User: Here are the two molecules, the target first and then the antibody Fv, with VH and VL as its chains.

The target, a DUF3349 domain-containing protein from Brevibacillus: MSEKHASSLKSTYILLDKAFPNGIDERHYFSLLKVLYEHLSDRNLAEVISKVSGKAESIVLNDIYKVAANIVTCEEVPTVIEMLNFCGFSKWIEEE

The starting design: VH: EVQLVESGGGLVQPGGSLRLSCAASGYTFSDYSIHWVRQAPGKGLEWIGGISAKLGKTIFSPKFKGRFTISADTSKNTAYLQMNSLRAEDTAVYYCARVNSDQGFAYWGQGTLVTVSS VL: DIQMTQSPSSLSASVGDRVTITCRASSSIDSQFLHWYQQKPGKAPKLLIYSATKLASGVPSRFSGSRSGTDFTLTISSLQPEDFATYYCQQAYTLPTFGQGTKVEIK

A model of the two together, with the target as the first chain:
């Protein structure tokens, strides 16, 4: 947990903790990046995912680039959206 | 073959309660969420809410939050819709539906009629 | 919440006509979250098109879907007697919402 983050980052950590209580698995990783890319800056996304996944922030930044350039396949986007919707995604979007 | 079968509909007085069941078969129950959708006579489809057994969570349309609850018994592959404080406007056919990986409602039961009348 | 507004509410058309039904989202959504259903009287809805453009299994090729901005369109290229039904759009990006439906009556 990071007490240094802005209020919007706190709500993002809460959302992810509910949806991925055991960490972000490989199946959903790139799809989750694609979903959150529409709502967070590259910097904030890399920070949040680095802390939740345990991957180095620089590695996550590179993975965000791959998603933004459509280099990787994100087949689980609808599934990730539904998982997030069960955990407050609709309200989270409104607060962004 | 994926099958969903609703049961528990019938005639109930205003203010009463009713529990609907959705028995699911043909797939691993916890892998896909189950949703409840209703349709009043001559009206359109209205989403009520859903349950993810995998996440142990429910979601609801704001309209129904508080009066209706959704639960599941994974050992019976069955989801439930508990309806309380029923009103005449709750008269409808109630469907359960399962999402596909694309999150479309690909599988539907045949519906169960709930009539709320004096 | 994202509201889906369908037009028209109903239409009458002859066998062989081209029919177009429009569904407008209150906010921009990706095509992959827009689905169409067909419902015949006395029956449960049936998934017709998923992800805005993809035909569900067993759906005839006379059905097609498209998107322009926040407008999604269902087209029946040559209406058949068995296409008498009510059609609904539905979004799955946020909490699911349905359009109000379009009843297609064959004249």
């Amino acid at each position: 947990m990071s007490e240094k983050h802005a209020s919007s980052l706190k709500s993002t950590y809460i959302l992810l903790d509910k949806a991925f209580p055991n960490g972000i698995d490989e199946r959903h990783y790139f799809s989750l990046l694609k979903v959150l890319y529409e709502h967070l800056s590259d910097r904030n996304l890399a920070e949040v995912i680095s802390k939740v996944s345990g991957k180095a922030e620089s590695i996550v930044l590179n993975d965000i680039y791959k998603v933004a350039a459509n280099i990787v396949t994100c087949e689980e986007v609808p599934t990730v959206i539904e998982m997030l919707n069960f955990c407050g995604f609709s309200k989270w979007i409104e607060e962004e | 073959e994926v099958q969903l079968v609703e049961s528990g509909g019938g005639l109930v007085q205003p203010g009463g309660s009713l529990r609907l069941s959705c028995a699911a078969s043909g797939y691993t129950f916890s892998d896909y969420s189950i949703h409840w959708v209703r349709q009043a006579p001559g009206k359109g489809l209205e989403w009520i809410g859903g349950i993810s057994a995998k996440l142990g969570k429910t979601i609801f349309s704001p309209k129904f939050k508080g009066r209706f609850t959704i639960s599941a018994d994974t050992s019976k592959n069955t989801a439930y819709l508990q309806m309380n404080s029923l009103r005449a406007e709750d008269t409808a056919v109630y469907y359960c539906a399962r999402v596909n990986s694309d999150q479309g409602f690909a599988y539907w039961g045949q519906g169960t009629l709930v009539t709320v009348s004096s | 919440d994202i509201q889906m507004t369908q037009s028209p509410s109903s239409l009458s058309a002859s066998v062989g006509d081209r029919v177009t039904i429009t569904c407008r989202a209150s906010s921009s959504i990706d095509s992959q979250f827009l689905h169409w259903y067909q419902q015949k009287p006395g029956k449960a809805p049936k998934l017709l098109i998923y992800s805005a453009t993809k035909l569900a299994s067993g759906v005839p090729s006379r059905f097609s879907g498209s998107r322009s901005g926040t407008d999604f369109t269902l087209t029946i290229s040559s209406l058949q007697p068995e296409d008498f039904a009510t059609y609904y759009c539905q979004q799955a990006y946020t909490l699911p919402t349905f359009g109000q439906g379009t009843k297609v009556e064959i004249k």

How does this design sit on the target?

Expert: First, a caution: the structures and binding effects discussed here all come from computation, and none has been measured. Residue numbers simply run in sequence along each chain.

In the model, both chains sit against helical target surface, mostly between Val77 and Glu94. Target Phe86 is the hub for VH: Ser33, His35, Ser52, Leu55, Lys57 and Ile59 all pack against it. Ser33 and His35 also hydrogen-bond to target Glu82, and Leu55 reaches target Met83. On VL, Phe33 rests on target Pro78 and Ile81. Tyr93 hydrogen-bonds to target His39, packs on target Ile81 and Phe89, and bonds through its backbone to target Asn85. One awkward spot is VH Lys54, which lies near target Arg27, another positive charge.

User: VL Pro96, in CDR-L3, has no steady contact with the target. Is binding to the target worse or better with Pro96Arg?

Expert: Better, according to the prediction, so Pro96Arg joins the template. The new Arg96 forms a salt bridge with target Glu82. A positive side chain facing an acidic one is a plausible source of the gain.

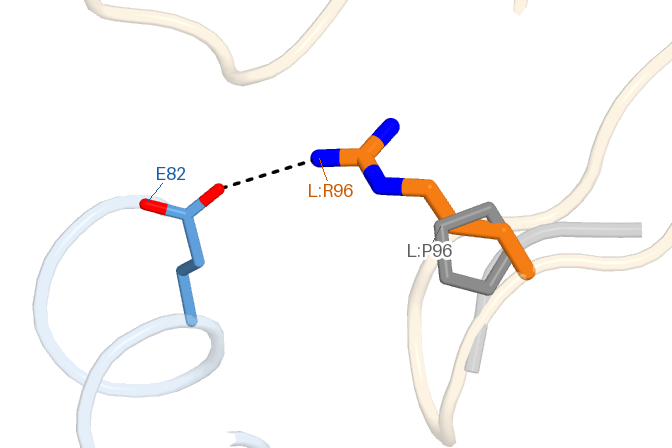
Close-up of VL Pro96Arg, with the old side chain in gray, the new one in orange and target Glu82 in blue. Here and below, any dashes link polar atoms that lie close in one sampled model; some don't hold up in repeat predictions, and the text doesn't count them.

User: Next is a pair, VH Leu55Asp + VL Phe33Tyr. Leu55, in CDR-H2, packs on target Met83 and Phe86; Phe33, in CDR-L1, packs on target Val77 and Ile81. If I introduce both, does binding go down?

Expert: Yes, it is predicted to drop a long way, and the template stays as it was. Asp55 has no steady target contact, while Tyr33 keeps both of its neighbors. The likely weak point is a charged side chain facing the nonpolar Met83 and Phe86, though the pair doesn't separate the two mutations.

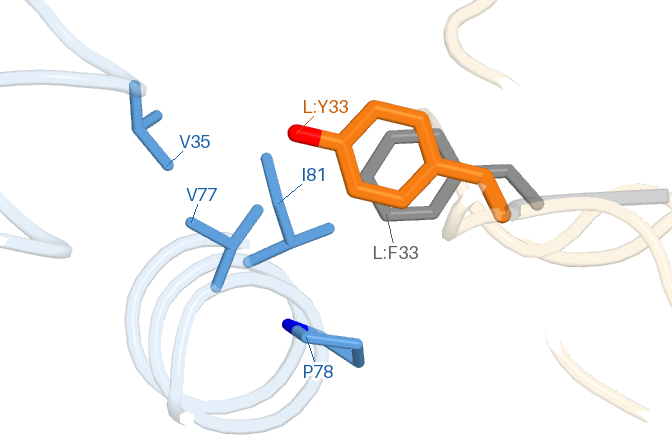
Close-up of VL Phe33Tyr, with target Val77, Val35, Pro78 and Ile81.

User: VL Thr94, in CDR-L3, packs on target Phe89 and Ser90. How would binding to the target shift if the binder took on Thr94Val?

Expert: It would probably strengthen, and the template now carries Val94 as well as Arg96. Val94 packs on the same two residues. Valine is about the size of threonine but lacks its hydroxyl, which may suit the aromatic face of Phe89. The model also places VL Asp1 near target Glu94, a like-charge pairing that doesn't cancel the predicted gain.

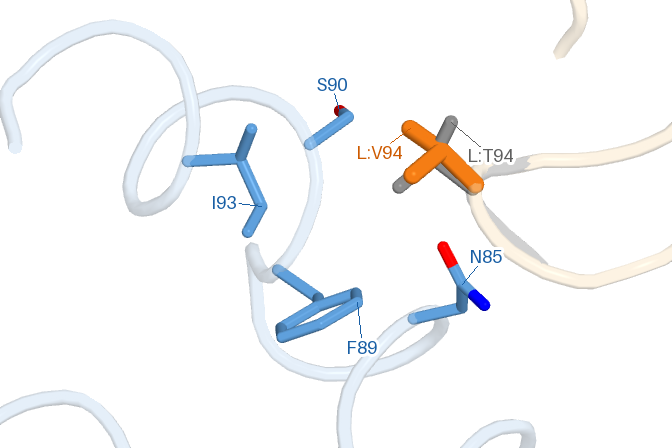
Close-up of VL Thr94Val, with target Phe89, Ser90, Asn85 and Ile93.

User: VH Asp102, in CDR-H3, makes only slight contact with target Pro78. State how the Asp102Asn substitution alters the interaction between the binder and the target.

Expert: It is predicted to leave the interaction about the same, so the template doesn't change. Asn102 makes the same slight contact with Pro78. Removing a charge probably matters little where the side chain has so little to do with the target.

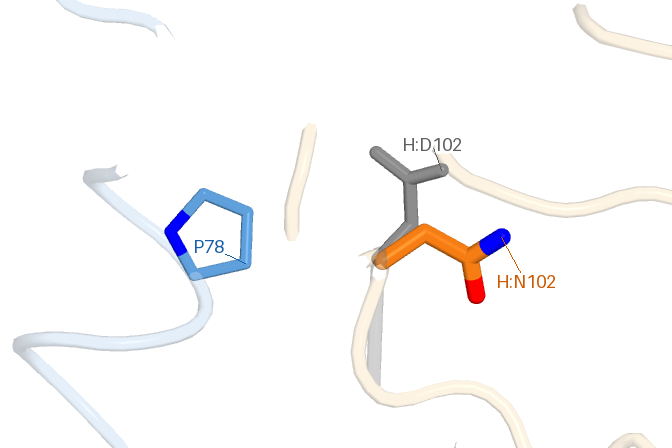
Close-up of VH Asp102Asn, with target Pro78.

User: Now VH Ser33Asp + Ser52His. Ser33, in CDR-H1, hydrogen-bonds to target Glu82 and packs on target Phe86; Ser52, in CDR-H2, also packs on Phe86. Would one anticipate this variant to bind the target less well than the running best?

Expert: Yes, much weaker binding is predicted, and the template is kept. Asp33 still packs on Phe86, but its hydrogen bond to Glu82 gives way to a clash of like charges. His52 stays on Phe86, while VH Leu55 loses its contact there. Two acids side by side are a likely part of the problem, but the share due to His52 is unknown.

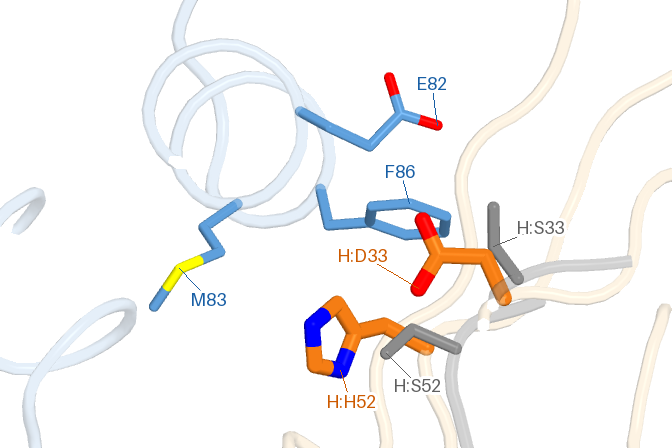
Close-up of VH Ser33Asp and Ser52His, with target Glu82, Phe86 and Met83.

User: Two CDR-L3 mutations come next, VL Ala92Glu + Val94Tyr. Ala92 lightly touches target Ile81 and Asn85; Val94 packs on target Phe89 and Ser90. Is binding to the target worse or better with them?

Expert: Worse, by a wide predicted margin; the template stands. The model doesn't settle on a reliable placement for this variant, so there are no new contacts to read. Both side chains are much larger than the ones they replace, and crowding is a reasonable guess, but neither mutation can be blamed alone.

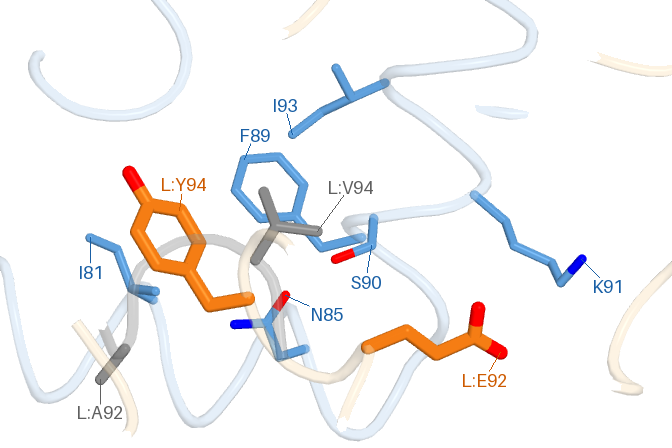
Close-up of VL Ala92Glu and Val94Tyr, with target Ile81, Asn85, Phe89, Ser90, Lys91 and Ile93.

User: Back to VH Ser33, with its hydrogen bond to target Glu82 and its packing on target Phe86. If I introduce Ser33His by itself, does binding go down?

Expert: Yes, a drop is predicted, and serine stays in the template. His33 keeps the hydrogen bond to Glu82 and packs on both Glu82 and Phe86, yet VH Leu55 loses its contact with Phe86. The larger side chain may be taking room that Leu55 needs.

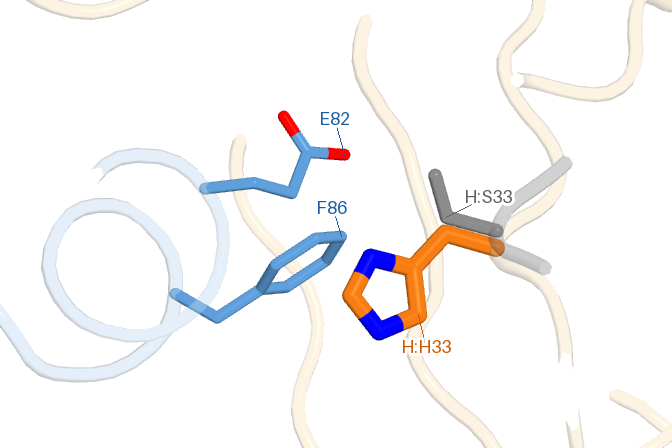
Close-up of VH Ser33His, with target Glu82 and Phe86.

User: VH Gly50, in CDR-H2, just grazes target Phe86, and VL Phe33 packs on target Val77 and Ile81. How would binding to the target shift if the binder took on VH Gly50Ile + VL Phe33Ile?

Expert: It would likely weaken a great deal, so neither mutation is kept. The predicted pose is too uncertain to say what the new side chains touch. Isoleucine is far bulkier than glycine at 50 and lacks the aromatic ring of phenylalanine at 33; either change could contribute.

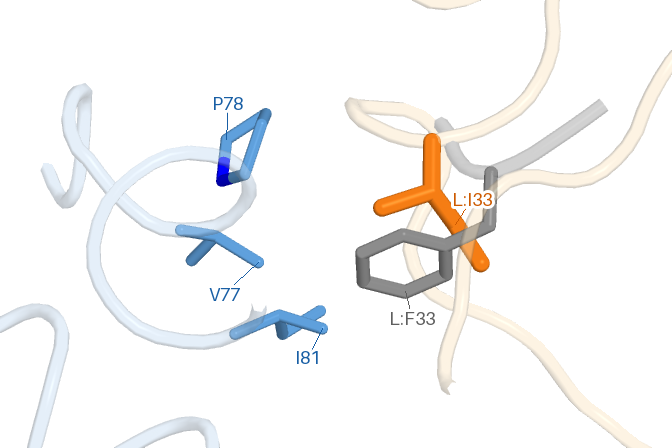
Close-up of VL Phe33Ile, with target Val77, Ile81 and Pro78.

User: VH Ile59, in CDR-H2, packs on target Phe86, and VH Val99, in CDR-H3, lightly touches target Glu82. State how the Ile59Tyr + Val99His substitutions alter the interaction between the binder and the target.

Expert: The interaction is predicted to be greatly diminished, and the template is unchanged. Again the model gives no dependable pose, so the contacts offer no explanation. Both replacements are larger and more polar than the originals, but which one does the harm is open.

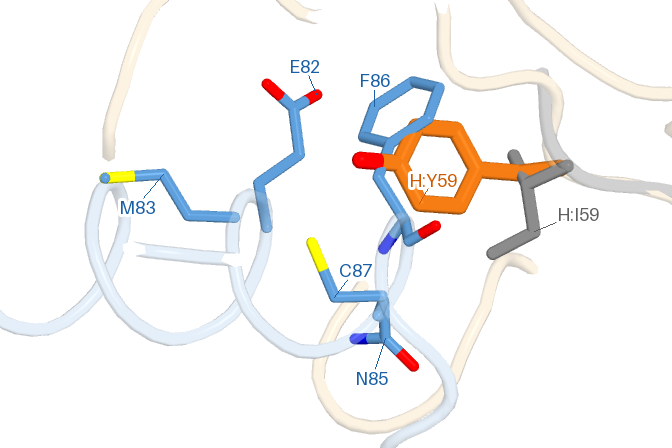
Close-up of VH Ile59Tyr, laid onto the earlier design's pose, with target Phe86, Glu82, Met83, Asn85 and Cys87.

User: VH Gln103, in CDR-H3, packs on target Pro78, Thr79 and Glu82. Would one anticipate the Gln103Leu variant to bind the target less well than the running best?

Expert: No, comparable binding is predicted, and the template keeps Gln103. Leu103 still packs on Pro78 and Glu82. Elsewhere, VL Phe33 gains Pro78 and VL Val94 gains target Ile93, while VH His35 loses its hydrogen bond to Glu82 and VL Arg96 its salt bridge there. Added nonpolar contact may roughly offset the lost polar contact.

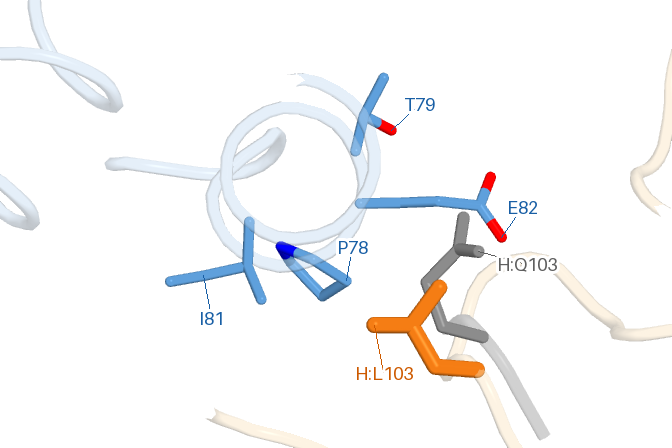
Close-up of VH Gln103Leu, with target Pro78, Glu82, Thr79 and Ile81.

User: Consider VH Ile51Leu + VL Val94Met. Ile51, in CDR-H2, lightly touches target Phe86; Val94 packs on target Phe89 and Ser90. Is binding to the target worse or better with the pair?

Expert: Worse, and again far worse in the prediction; the template holds. Leu51 touches Phe86 as lightly as before. Met94 keeps Ser90 but loses Phe89, and nearby VL Tyr93 loses its hydrogen bond to target His39. The longer methionine may disturb this part of the loop, though the two mutations aren't tested apart.

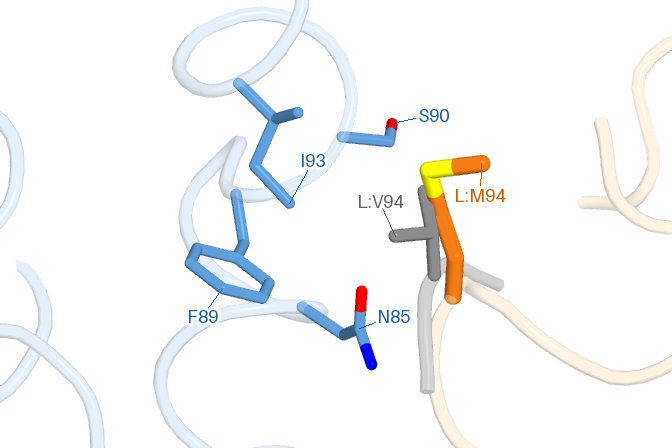
Close-up of VL Val94Met, with target Phe89, Ser90, Asn85 and Ile93.

User: VH Asp102 makes slight contact with target Pro78, and VL Arg96 has its salt bridge with target Glu82. If I introduce VH Asp102Phe + VL Arg96His, does binding go down?

Expert: Yes, it is predicted to drop, and both original residues stay. Phe102 does pack on Pro78, but His96 has no steady target contact, and VH Gln103 loses Pro78 and Thr79. The lost salt bridge may contribute, but the contacts don't settle which mutation costs more.

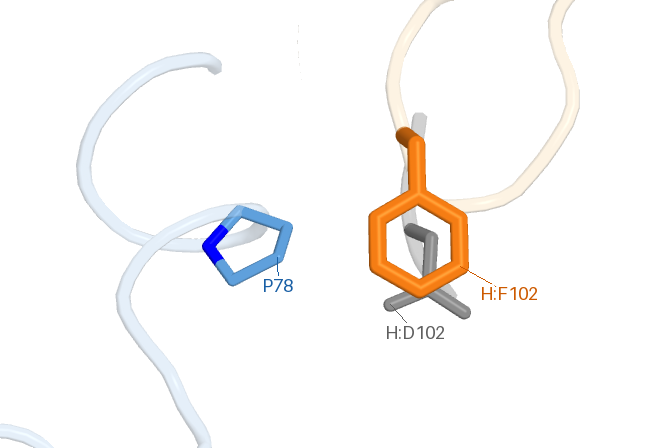
Close-up of VH Asp102Phe, with target Pro78.

User: VH Ser52 packs on target Phe86. How would binding to the target shift if the binder took on Ser52Gly alone?

Expert: It would likely weaken severely, so serine remains. The model finds no trustworthy pose from which to read new contacts. Glycine has no side chain to offer Phe86, which may be part of the cost.

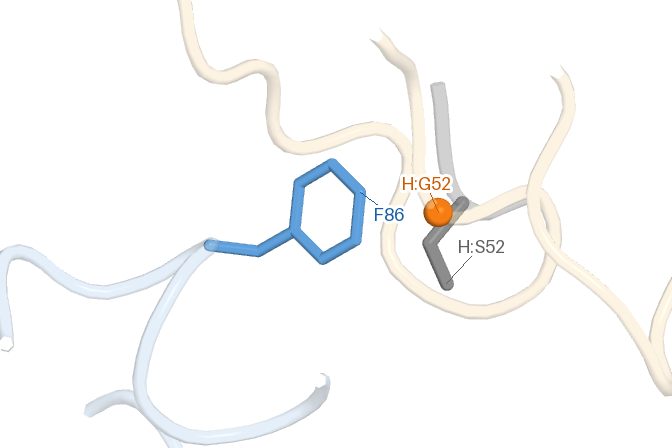
Close-up of VH Ser52Gly, with target Phe86.

User: Take VH Gln103Leu + Phe105Leu, both in CDR-H3. Gln103 packs on target Pro78, Thr79 and Glu82; Phe105 has no steady target contact. State how the substitutions alter the interaction between the binder and the target.

Expert: The interaction is predicted to be enhanced, and both leucines enter the template. Leu103 packs on Pro78 and Glu82, and Leu105 still has no steady contact. The other shifts match those seen with Gln103Leu alone, which is predicted to be neutral. The gain therefore appears only once Phe105Leu is added, and the contacts don't show why.

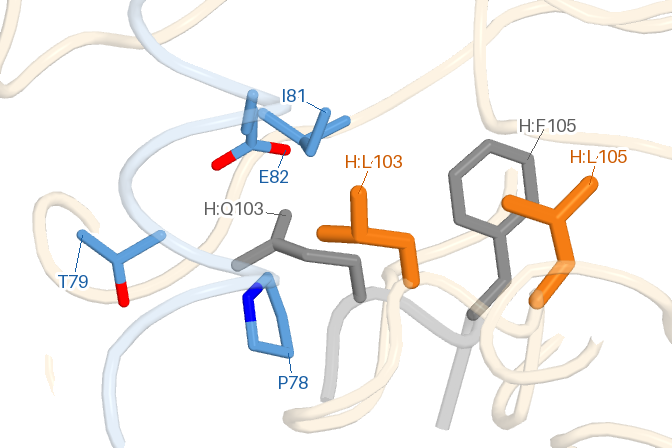
Close-up of VH Gln103Leu and Phe105Leu, with target Pro78, Glu82, Thr79 and Ile81.

User: On this template, VH Ser52 packs on target Phe86, and VL Val94 packs on target Phe89, Ser90 and Ile93. Would one anticipate the VH Ser52Trp + VL Val94Leu variant to bind the target less well than the running best?

Expert: Yes, far weaker binding is predicted, and the template is retained. Trp52 packs on Glu82, Met83 and Phe86, and Leu94 keeps its three neighbors and adds a backbone hydrogen bond to Asn85. Yet VH Leu55 loses Phe86, and VL Phe33 loses Val77 and Pro78. The bulk of tryptophan may displace neighbors, though the pair leaves this unproven.

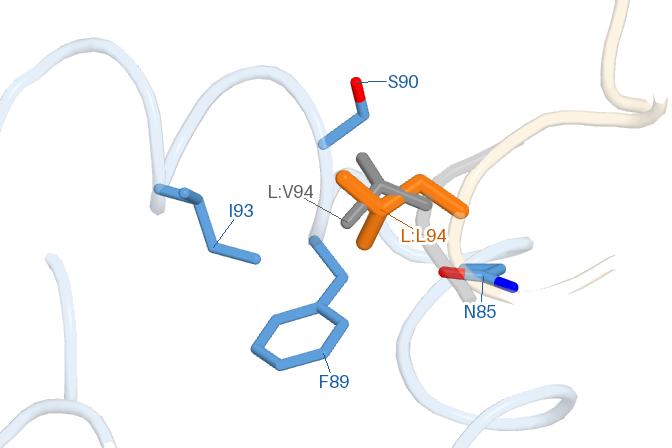
Close-up of VL Val94Leu, with target Phe89, Ser90, Ile93 and Asn85.

User: Which design is the overall best, and what does this target want from a binder?

Expert: The best is the template carrying VL Pro96Arg, VL Thr94Val, VH Gln103Leu and VH Phe105Leu, predicted to bind far better than the start.

The final design: VH: EVQLVESGGGLVQPGGSLRLSCAASGYTFSDYSIHWVRQAPGKGLEWIGGISAKLGKTIFSPKFKGRFTISADTSKNTAYLQMNSLRAEDTAVYYCARVNSDLGLAYWGQGTLVTVSS VL: DIQMTQSPSSLSASVGDRVTITCRASSSIDSQFLHWYQQKPGKAPKLLIYSATKLASGVPSRFSGSRSGTDFTLTISSLQPEDFATYYCQQAYVLRTFGQGTKVEIK

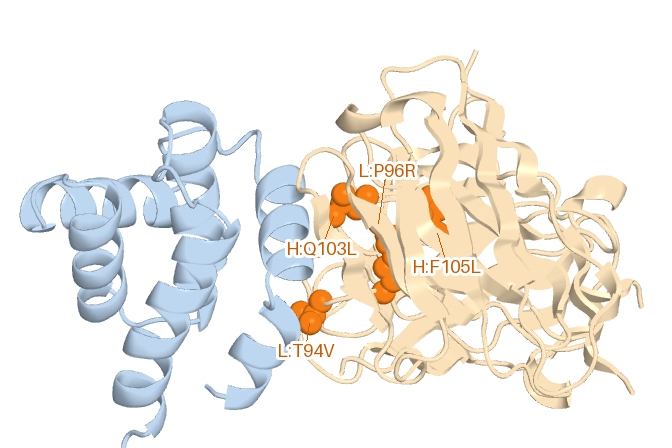
The whole final complex, with the target in pale blue, the binder in pale orange and the side chains that differ from the start as orange spheres.

The predictions favor small serines at VH 33 and 52, around target Glu82 and Phe86. At 33, histidine alone is predicted to be worse, and aspartate does badly in a pair and puts a negative charge beside Glu82. At 52, glycine alone fares far worse, and histidine and tryptophan fail in pairs.

Nonpolar side chains look right at VH 55 and 59, against Phe86; the polar replacements fail, but only alongside other mutations. Leucine at VH 103 is acceptable by itself and part of a gain with Leu105.

On VL, phenylalanine at 33 covers target Val77, Pro78 and Ile81, and its replacements have been tried only in losing pairs. Tyr93, never varied, links target His39, Ile81, Phe89 and Asn85. At 94, compact, nonpolar valine is favored over threonine, while tyrosine, methionine and leucine all appear in losing pairs. Arginine at 96 is favored over proline, but its salt bridge to Glu82 is absent from the final model, so that contact can't be the whole story.

What to avoid, then, is acid near Glu82, charge against the Met83 and Phe86 surface, and bulk that costs neighboring residues their contacts, even when it adds contacts of its own.